# Mutating a minibinder against a DUF3168 protein

The target is a DUF3168 domain-containing protein from Chromobacteriaceae. Its site consists mostly of β-strands and neighbouring loops, mixing hydrophobic and charged side chains.

Target sequence: MKDFDIARAVYQRLEPALPGRVALGVLVLEPEDVAEPITVIHLDDHQPEDKKGQAVRNDRIQLRLTTVVDAIPGRVYSRLEPHMSALRQALFADHNLGGVLHILELTETGTRYGFNREEMTYVVDLAIEVKFRRRAEEP

Starting 75-residue binder: SEELSPSQRVLFLFNGQPILLRPAPGFRLVRRDGDVYLVTRRGRVYNLDDPDDDFRDDLSEFFDEDFRFDFAYDN

In silico complex, binder last:
Amino acid sequence: MKDFDIARAVYQRLEPALPGRVALGVLVLEPEDVAEPITVIHLDDHQPEDKKGQAVRNDRIQLRLTTVVDAIPGRVYSRLEPHMSALRQALFADHNLGGVLHILELTETGTRYGFNREEMTYVVDLAIEVKFRRRAEEP
Amino acid sequence: SEELSPSQRVLFLFNGQPILLRPAPGFRLVRRDGDVYLVTRRGRVYNLDDPDDDFRDDLSEFFDEDFRFDFAYDN
């Protein structure tokens, strides 16, 4: 399924830049995993382009890259900033992930910053859209 | 299969919102064959790695009853 292949391609771009600090899908977190920032890639949505008579179409998927880090022992921004900088630099280096899988464009659609007081965990929630070319008959 | 301990948390996406969740008295979290499942007190089983319409309907009702079934960050 093309959606999962695209999510994996994003993972493959980010993993070398952030070794051991990027995951794909649902993530079980051990206590030690969030002493430093860790990013999970989630599939959010797929928007097919439904154009009559076209065998090739441009589809869009929405991905969420959610980064979490424990707020204790402090200095959250200094731990978070280099991680987020490396993430963005790797993700947007060439605008289309090197053209793999017929990806045409990646765009950032939003970033939200949050804090979970009960878990004492800081969260950065980055939304991206991936536009890619697909034949209409492909699953 | 492996039941998650209270020291472990699960991060997943639900209805466009990241959720950070620990095992709690109202449900268990179980890892099986690489997937994570939520098992309710009533014995309903939901695959968090492959959510369906029944999961979305049930979990939304679950949120409404509990309000402390927390998003990954406060809104």
């Amino acid at each position: 399924m093309k959606d999962f292949d695209i999510a994996r391609a994003v993972y493959q771009r980010l993993e070398p830049a952030l070794p051991g600090r990027v995951a794909l899908g649902v993530l079980v977190l051990e206590p030690e995993d969030v002493a430093e920032p860790i990013t999970v890639i989630h599939l959010d949505d797929h928007q097919p382009e439904d154009k009559k008579g076209q065998a090739v179409r441009n589809d869009r998927i929405q991905l969420r890259l959610t980064t979490v880090v424990d707020a204790i022992p402090g200095r959250v921004y200094s731990r978070l900033e280099p991680h987020m900088s490396a993430l963005r630099q790797a993700l947007f280096a060439d605008h289309n992930l090197g053209g793999v899988l017929h990806i045409l464009e990646l765009t950032e659609t939003g970033t939200r910053y949050g804090f979970n007081r009960e878990e004492m965990t800081y969260v950065v929630d980055l939304a991206i859209e991936v536009k890619f070319r697909r034949r209409a008959e492909e699953p | 299969s492996e039941e998650l301990s209270p020291s472990q948390r699960v991060l997943f996406l639900f209805n466009g919102q990241p959720i950070l969740l620990r095992p709690a008295p109202g449900f268990r979290l179980v890892r099986r064959d690489g997937d994570v499942y939520l098992v309710t007190r009533r014995g309903r089983v939901y695959n968090l790695d492959d959510p369906d319409d029944d999961f979305r309907d049930d979990l939304s009702e679950f949120f409404d009853e509990d309000f402390r079934f927390d998003f990954a960050y406060d809104n």

All structures and outcomes here come from comparing computer predictions, not from measurement. Each step mutates the running best, initially the starting binder, and is carried forward only if it improves on it.

## L13F, L48Q and D49F

Binder strand residue Leu13 packs against target His42, Asp44 and Arg64. In a loop, Asp49 touches target Val26, which Leu48 only grazes. What do you predict for engagement?

Probably much weaker engagement, with no reliable pose. Phenylalanine may crowd position 13, though the other mutations could contribute.

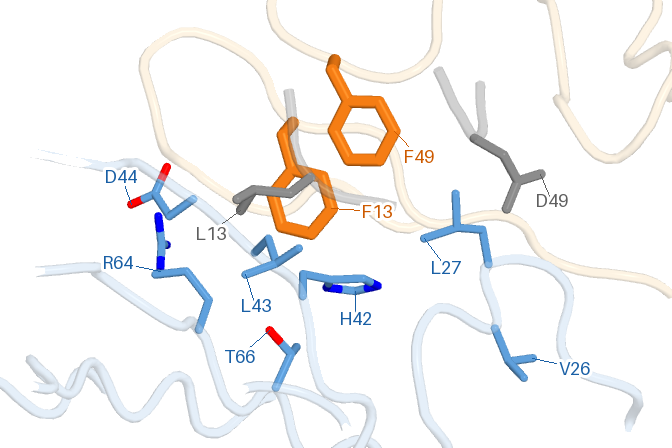
L13F and D49F near target Val26, His42 and Arg64, with old side chains gray, new ones orange and target residues blue. Dashes in these pictures mark polar contacts in a single prediction; the text goes by what most predictions agree on, which may be fewer bonds.

## L4A, F12M and R22Q

Binder Leu4 rests on target Val28 and Phe12 on target Val26, while Arg22 forms a salt bridge with target Glu119. If built, would this variant beat the running best?

Probably not; they are predicted to be about even. Met12 still covers Val26, but Ala4 and Gln22 lack steady contacts. New packing elsewhere, including binder Ser7 on target Pro31, may compensate.

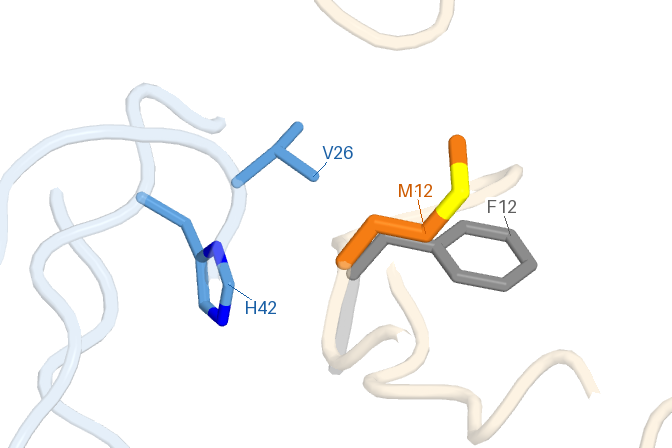
F12M beside target Val26 and His42.

## L20Y, F71Y and A72S

Binder strand residue Leu20 lies against target Glu119 and Thr121. Loop residues Phe71 and Ala72 make backbone hydrogen bonds to target Asn116, and Ala72 touches target Val123. Does the modelled complex tighten or loosen?

It loosens, and its arrangement becomes uncertain. Each mutation adds a hydroxyl, which may be costly to bury.

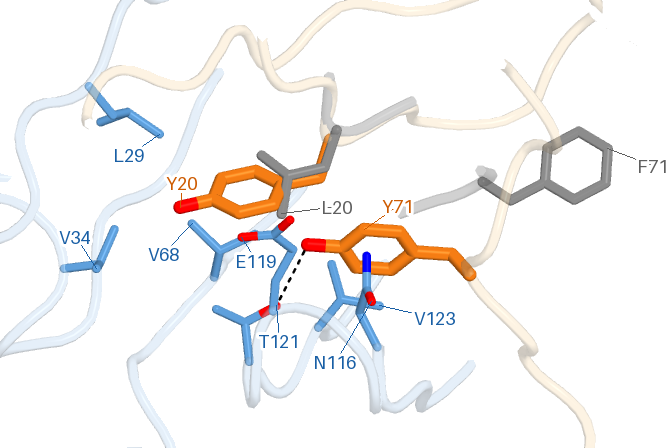
L20Y and F71Y near target Asn116, Glu119 and Thr121.

## L4M and R9A

Binder Leu4 touches target Val28. Strand residue Arg9 pairs backbones with target Leu29, bridges to target Asp70 and Glu119, and hydrogen-bonds to target Thr121. Would you expect these mutations to help?

No, they should hinder engagement severely. No convincing pose emerges, plausibly because alanine cannot form those salt bridges.

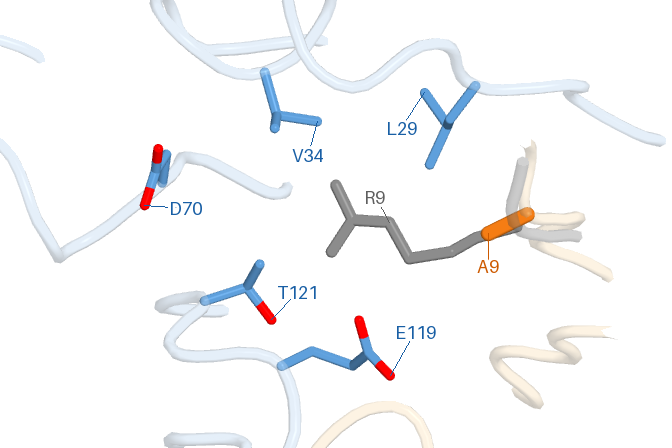
R9A near target Leu29, Asp70 and Glu119.

## N15K, L20M and Y73F

Binder Asn15 has no steady contact, and Leu20 touches target Glu119 and Thr121. Loop residue Tyr73 covers target Gly114, Phe115 and Val123 and hydrogen-bonds to target Asp125. Do these mutations reduce affinity?

Yes, predicted affinity falls. Lys15 stays unengaged, Met20 moves to target Val68, and Phe73 packs on target Arg112 and Asp125. Losing the tyrosine's hydrogen bond, and binder Arg9's to Thr121, may contribute.

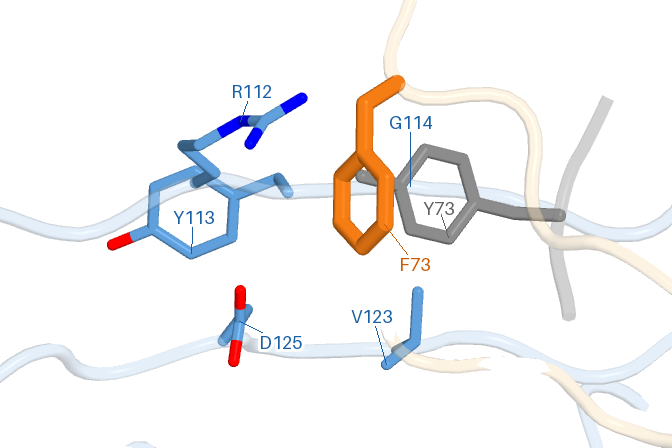
Y73F near target Arg112 and Asp125, with the old binder overlaid on the new pose.

## L13I and L20Y

Binder Leu13 meets target His42, Asp44 and Arg64, and Leu20 meets target Glu119 and Thr121. What is the likely consequence for engagement?

Probably far weaker engagement, without a dependable pose. Tyrosine may be too large at position 20, so isoleucine cannot be judged separately.

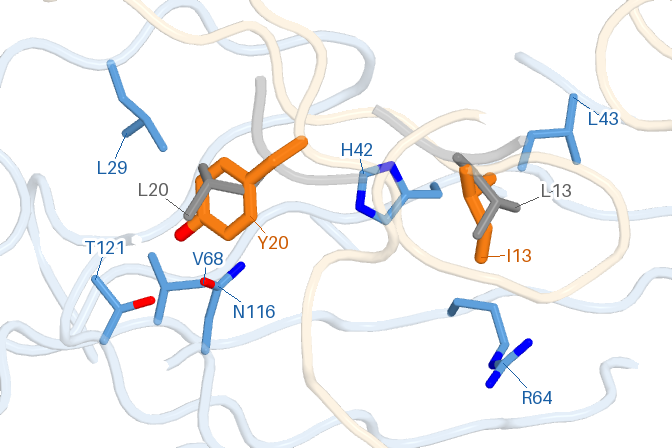
L13I and L20Y near target His42, Arg64 and Thr121.

## L11F and R68Q

Binder strand residue Leu11 pairs backbones with target Leu27 and packs on target Val40, Thr66 and Val68. Loop residue Arg68 brushes target Glu118. Would this variant outdo the running best?

Probably not; it is expected to fall short. Phe11 keeps those contacts and adds target His42, while Gln68 has no steady partner. Binder Arg9 and Leu20 lose target Thr121, suggesting the ring may displace its neighbours.

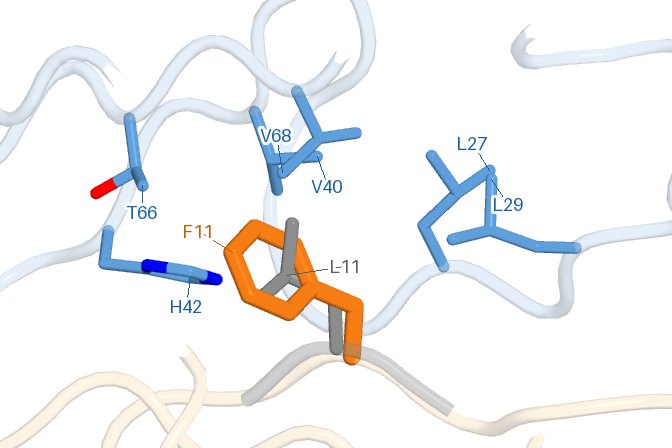
L11F among target Val40, His42, Thr66 and Val68.

## R9Y, P18N and D70L

Binder Arg9 bridges to target Asp70 and Glu119, and strand residue Pro18 packs on target Thr66 and Asp125. The binder's own Asp70 sits near like-charged target Glu118. Is the modelled complex tighter or looser?

Much looser, with no trustworthy pose. Any relief from repulsion is probably outweighed by losing arginine's charge or proline's packing.

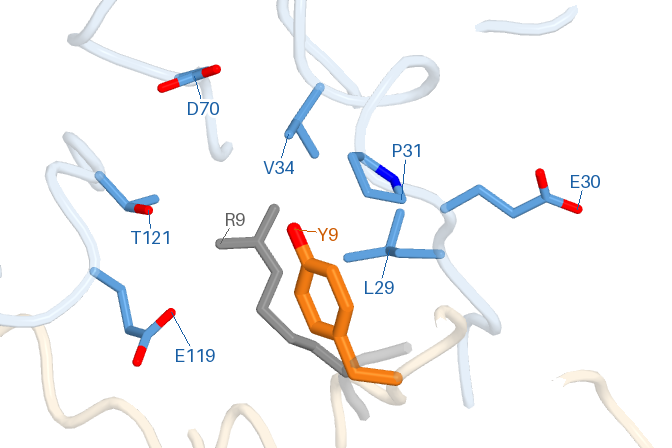
R9Y near target Asp70, Glu119 and Thr121.

## D70F, A72D and D74F

In the binder's tail, Asp70 lies near target Glu118, Ala72 touches target Asn116 and Val123, and Asp74 pairs backbones with target Phe115. Should these mutations help engagement?

No, they are expected to hinder it, leaving the pose unresolved. Aspartate may suit hydrophobic Val123 poorly, though either new ring could also interfere.

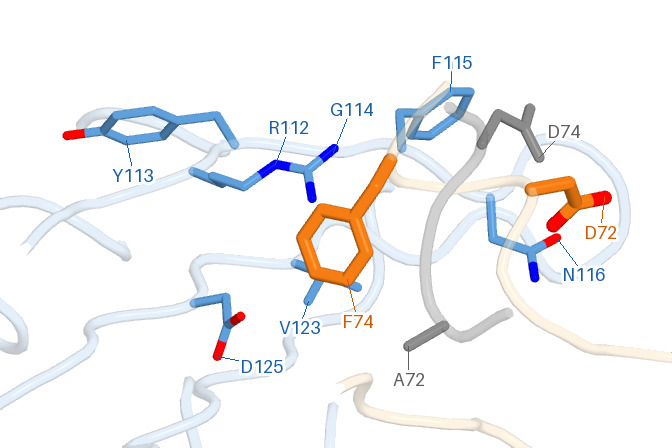
A72D and D74F near target Phe115, Asn116 and Val123.

## V10W and L13K

Binder strand residue Val10 skims target Val26, Leu27 and Val28, while Leu13 packs on target His42, Asp44 and Arg64. Does affinity drop?

Yes, predicted affinity drops sharply, and no clear pose remains. Lysine might be repelled by Arg64, or tryptophan might obstruct strand pairing.

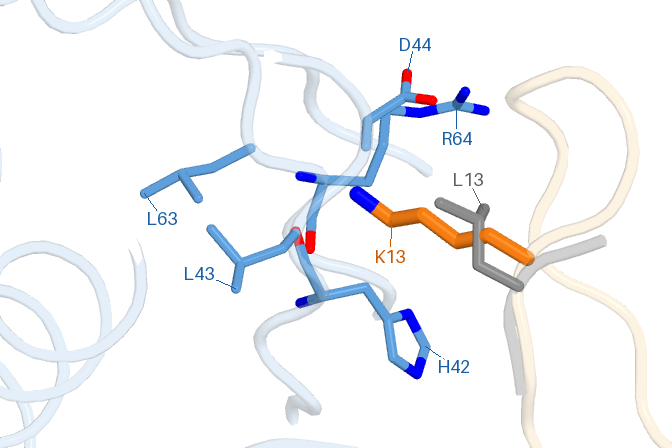
L13K near target His42, Asp44 and Arg64, overlaid on the earlier pose.

## R9E and F12V

Binder Arg9 reaches target Asp70 and Glu119, and Phe12 covers target Val26. How do you predict engagement will respond?

It probably weakens greatly; the model cannot place the binder reliably. Glutamate would face two target acids, making repulsion a likely cause.

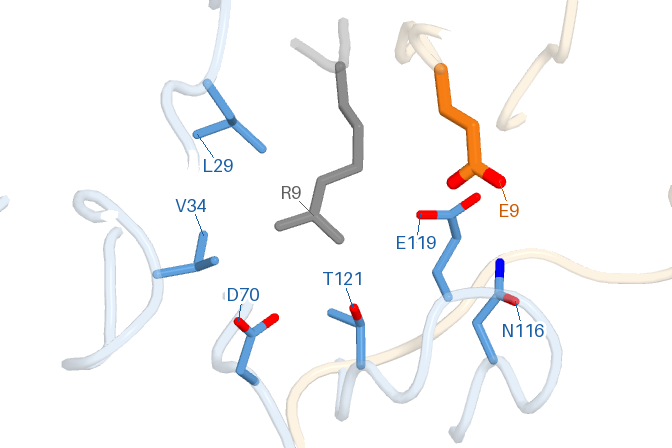
R9E near target Asp70 and Glu119, overlaid on the earlier pose.

## R9H and L20Y

Binder Arg9 and Leu20 both contact target Glu119 and Thr121. Would this pair of mutations surpass the running best?

Probably not; it is predicted to fall far short, with no settled pose. Histidine is shorter than arginine and mostly neutral, so it likely cannot sustain the salt bridges, and Tyr20 may add crowding.

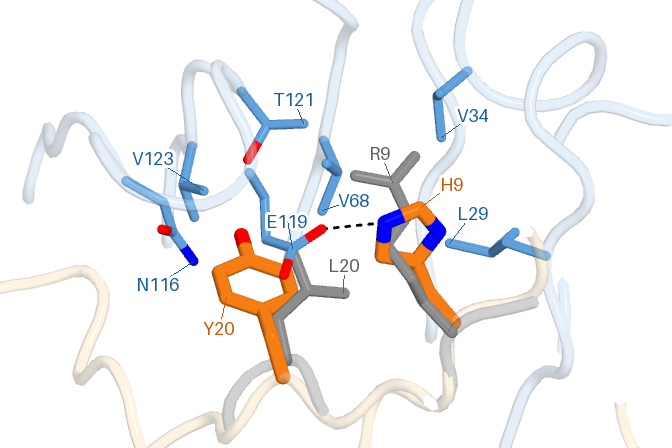
R9H and L20Y near target Glu119 and Thr121.

## Y73M and D74V

Binder Tyr73 packs on target Gly114, Phe115 and Val123 and hydrogen-bonds to target Asp125. Asp74 pairs backbones with Phe115. Do these mutations tighten or loosen the modelled complex?

They loosen it, and the pose is doubtful. Methionine lacks tyrosine's flat ring and hydroxyl, which may loosen the tail's hold.

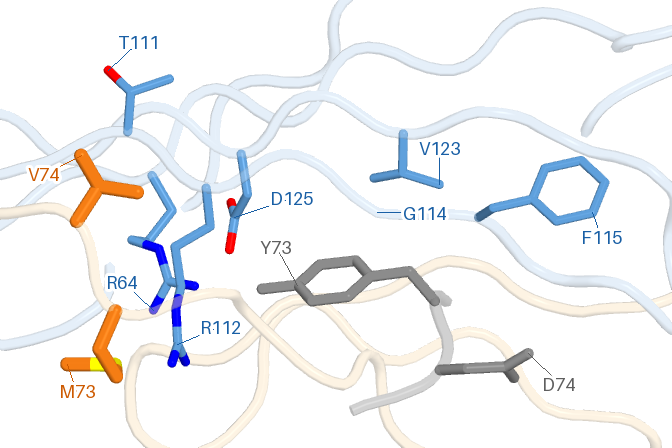
Y73M and D74V near target Phe115, Val123 and Asp125, overlaid on the earlier pose.

## L13V and D70E

Binder Leu13 sits against target His42, Asp44 and Arg64, and binder Asp70 is close to target Glu118. Would you expect these mutations to help?

Yes, they should, and this becomes the running best. The pose shifts: Val13 packs on His42 and Arg64 and gains a backbone hydrogen bond to His42. Glu70 pairs backbones with target Phe115, and binder Asp66 bonds to target Asn116. Binder Gly16 and Tyr73 lose hydrogen bonds to target Arg64 and Asp125, respectively. Smaller valine may let the strand settle as the tail repositions, but the mutations' effects cannot be separated.

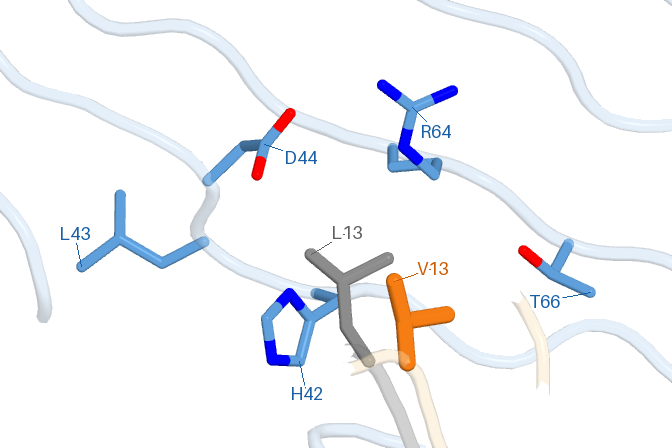
L13V beside target His42, Asp44 and Arg64.

## Y46F, F55E and E65D

Binder Tyr46 lies in a strand, Phe55 in a helix and Glu65 in a loop, none steadily touching the target. Do these mutations reduce affinity?

No, predicted affinity rises greatly, and all three join L13V and D70E in the running best. The new residues also lack steady target contacts, though binder Gly16 regains its bond to target Arg64. Contacts hardly explain so large a gain; an effect on the binder's own fold is possible.

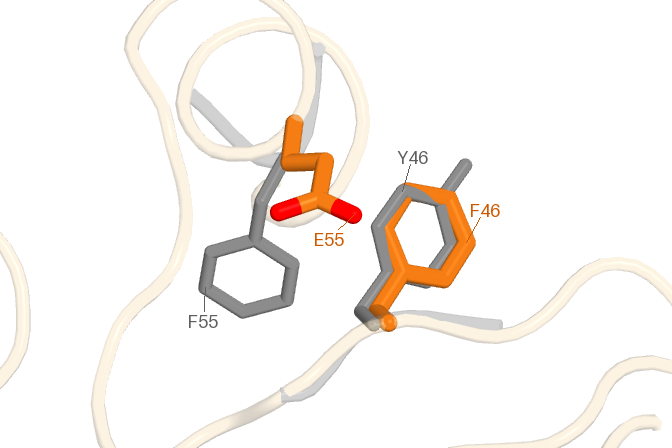
Y46F and F55E, with no target residue close enough to draw.

## L11F, D49I and F71I

Binder Leu11 packs on target Val40 and Val68, and Asp49 on target Val26. Phe71 now spreads across target Arg112, Tyr113, Gly114, Val123 and Asp125. What do you predict for engagement?

Probably much weaker engagement, with no credible pose. Phe11 may again be too bulky, and isoleucine likely covers less of Phe71's broad patch.

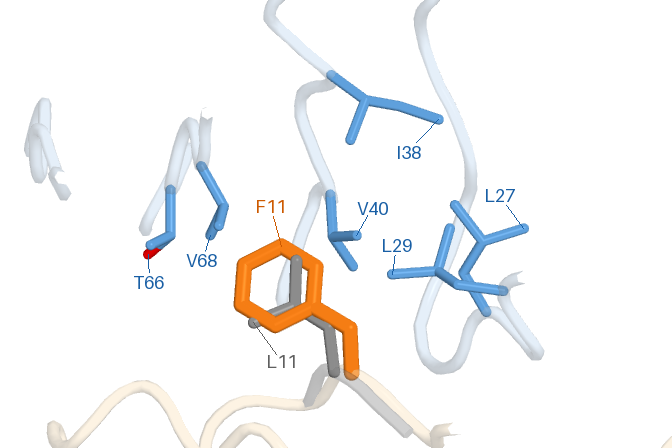
L11F near target Leu27, Val40 and Val68.

## R31P, F71A and A72G

Binder strand residue Arg31 rests on target Val28. Phe71 covers the patch around target Gly114 and Val123, and Ala72 grazes target Tyr113. Would this variant beat the running best?

Probably not; it is expected to trail badly, and its placement is uncertain. Alanine gives up the ring's packing, while proline may disrupt its strand.

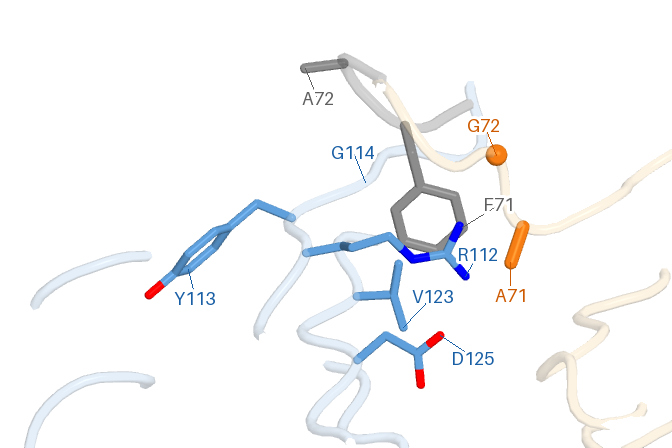
F71A and A72G near target Tyr113, Gly114 and Val123, overlaid on the earlier pose.

## What this target wants from a binder

The overall best carries L13V, Y46F, F55E, E65D and D70E. It is predicted to bind far better than the start, with a confidently modelled interface.

Final sequence: SEELSPSQRVLFVFNGQPILLRPAPGFRLVRRDGDVYLVTRRGRVFNLDDPDDDERDDLSEFFDDDFRFEFAYDN

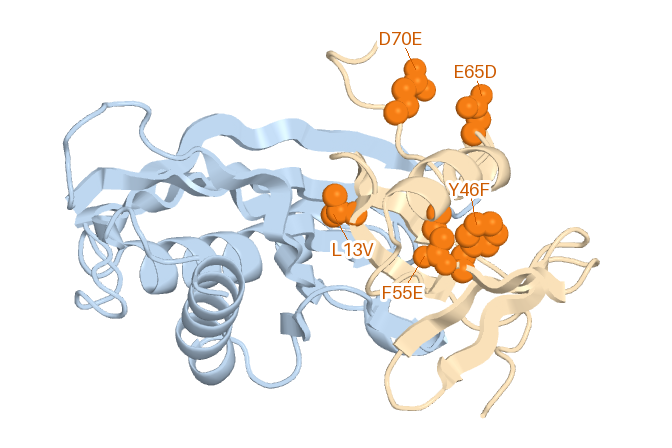
The final complex, with target pale blue, binder pale orange and mutated side chains as orange spheres.

The predictions favor a binder strand paired with target Leu27 and Leu29. Along it, they favor Arg9 facing target Asp70 and Glu119, Leu11 on target Val40 and Val68, and compact Val13 beside target His42 and Arg64. Next door, Leu20 suits target Glu119 and Thr121.

In the tail, they favor Glu70 pairing backbones with target Phe115, aromatic Phe69 and Phe71 around target Val123, and Asp74 bridging to target Arg112. Binder positions 4, 12 and 22 appear more tolerant, and positions outside the interface can matter too.

The predictions discourage replacing Arg9, putting rings at binder positions 11, 13 or 20, and removing the ring at 71. Each was tried only alongside other mutations, so these remain inferences.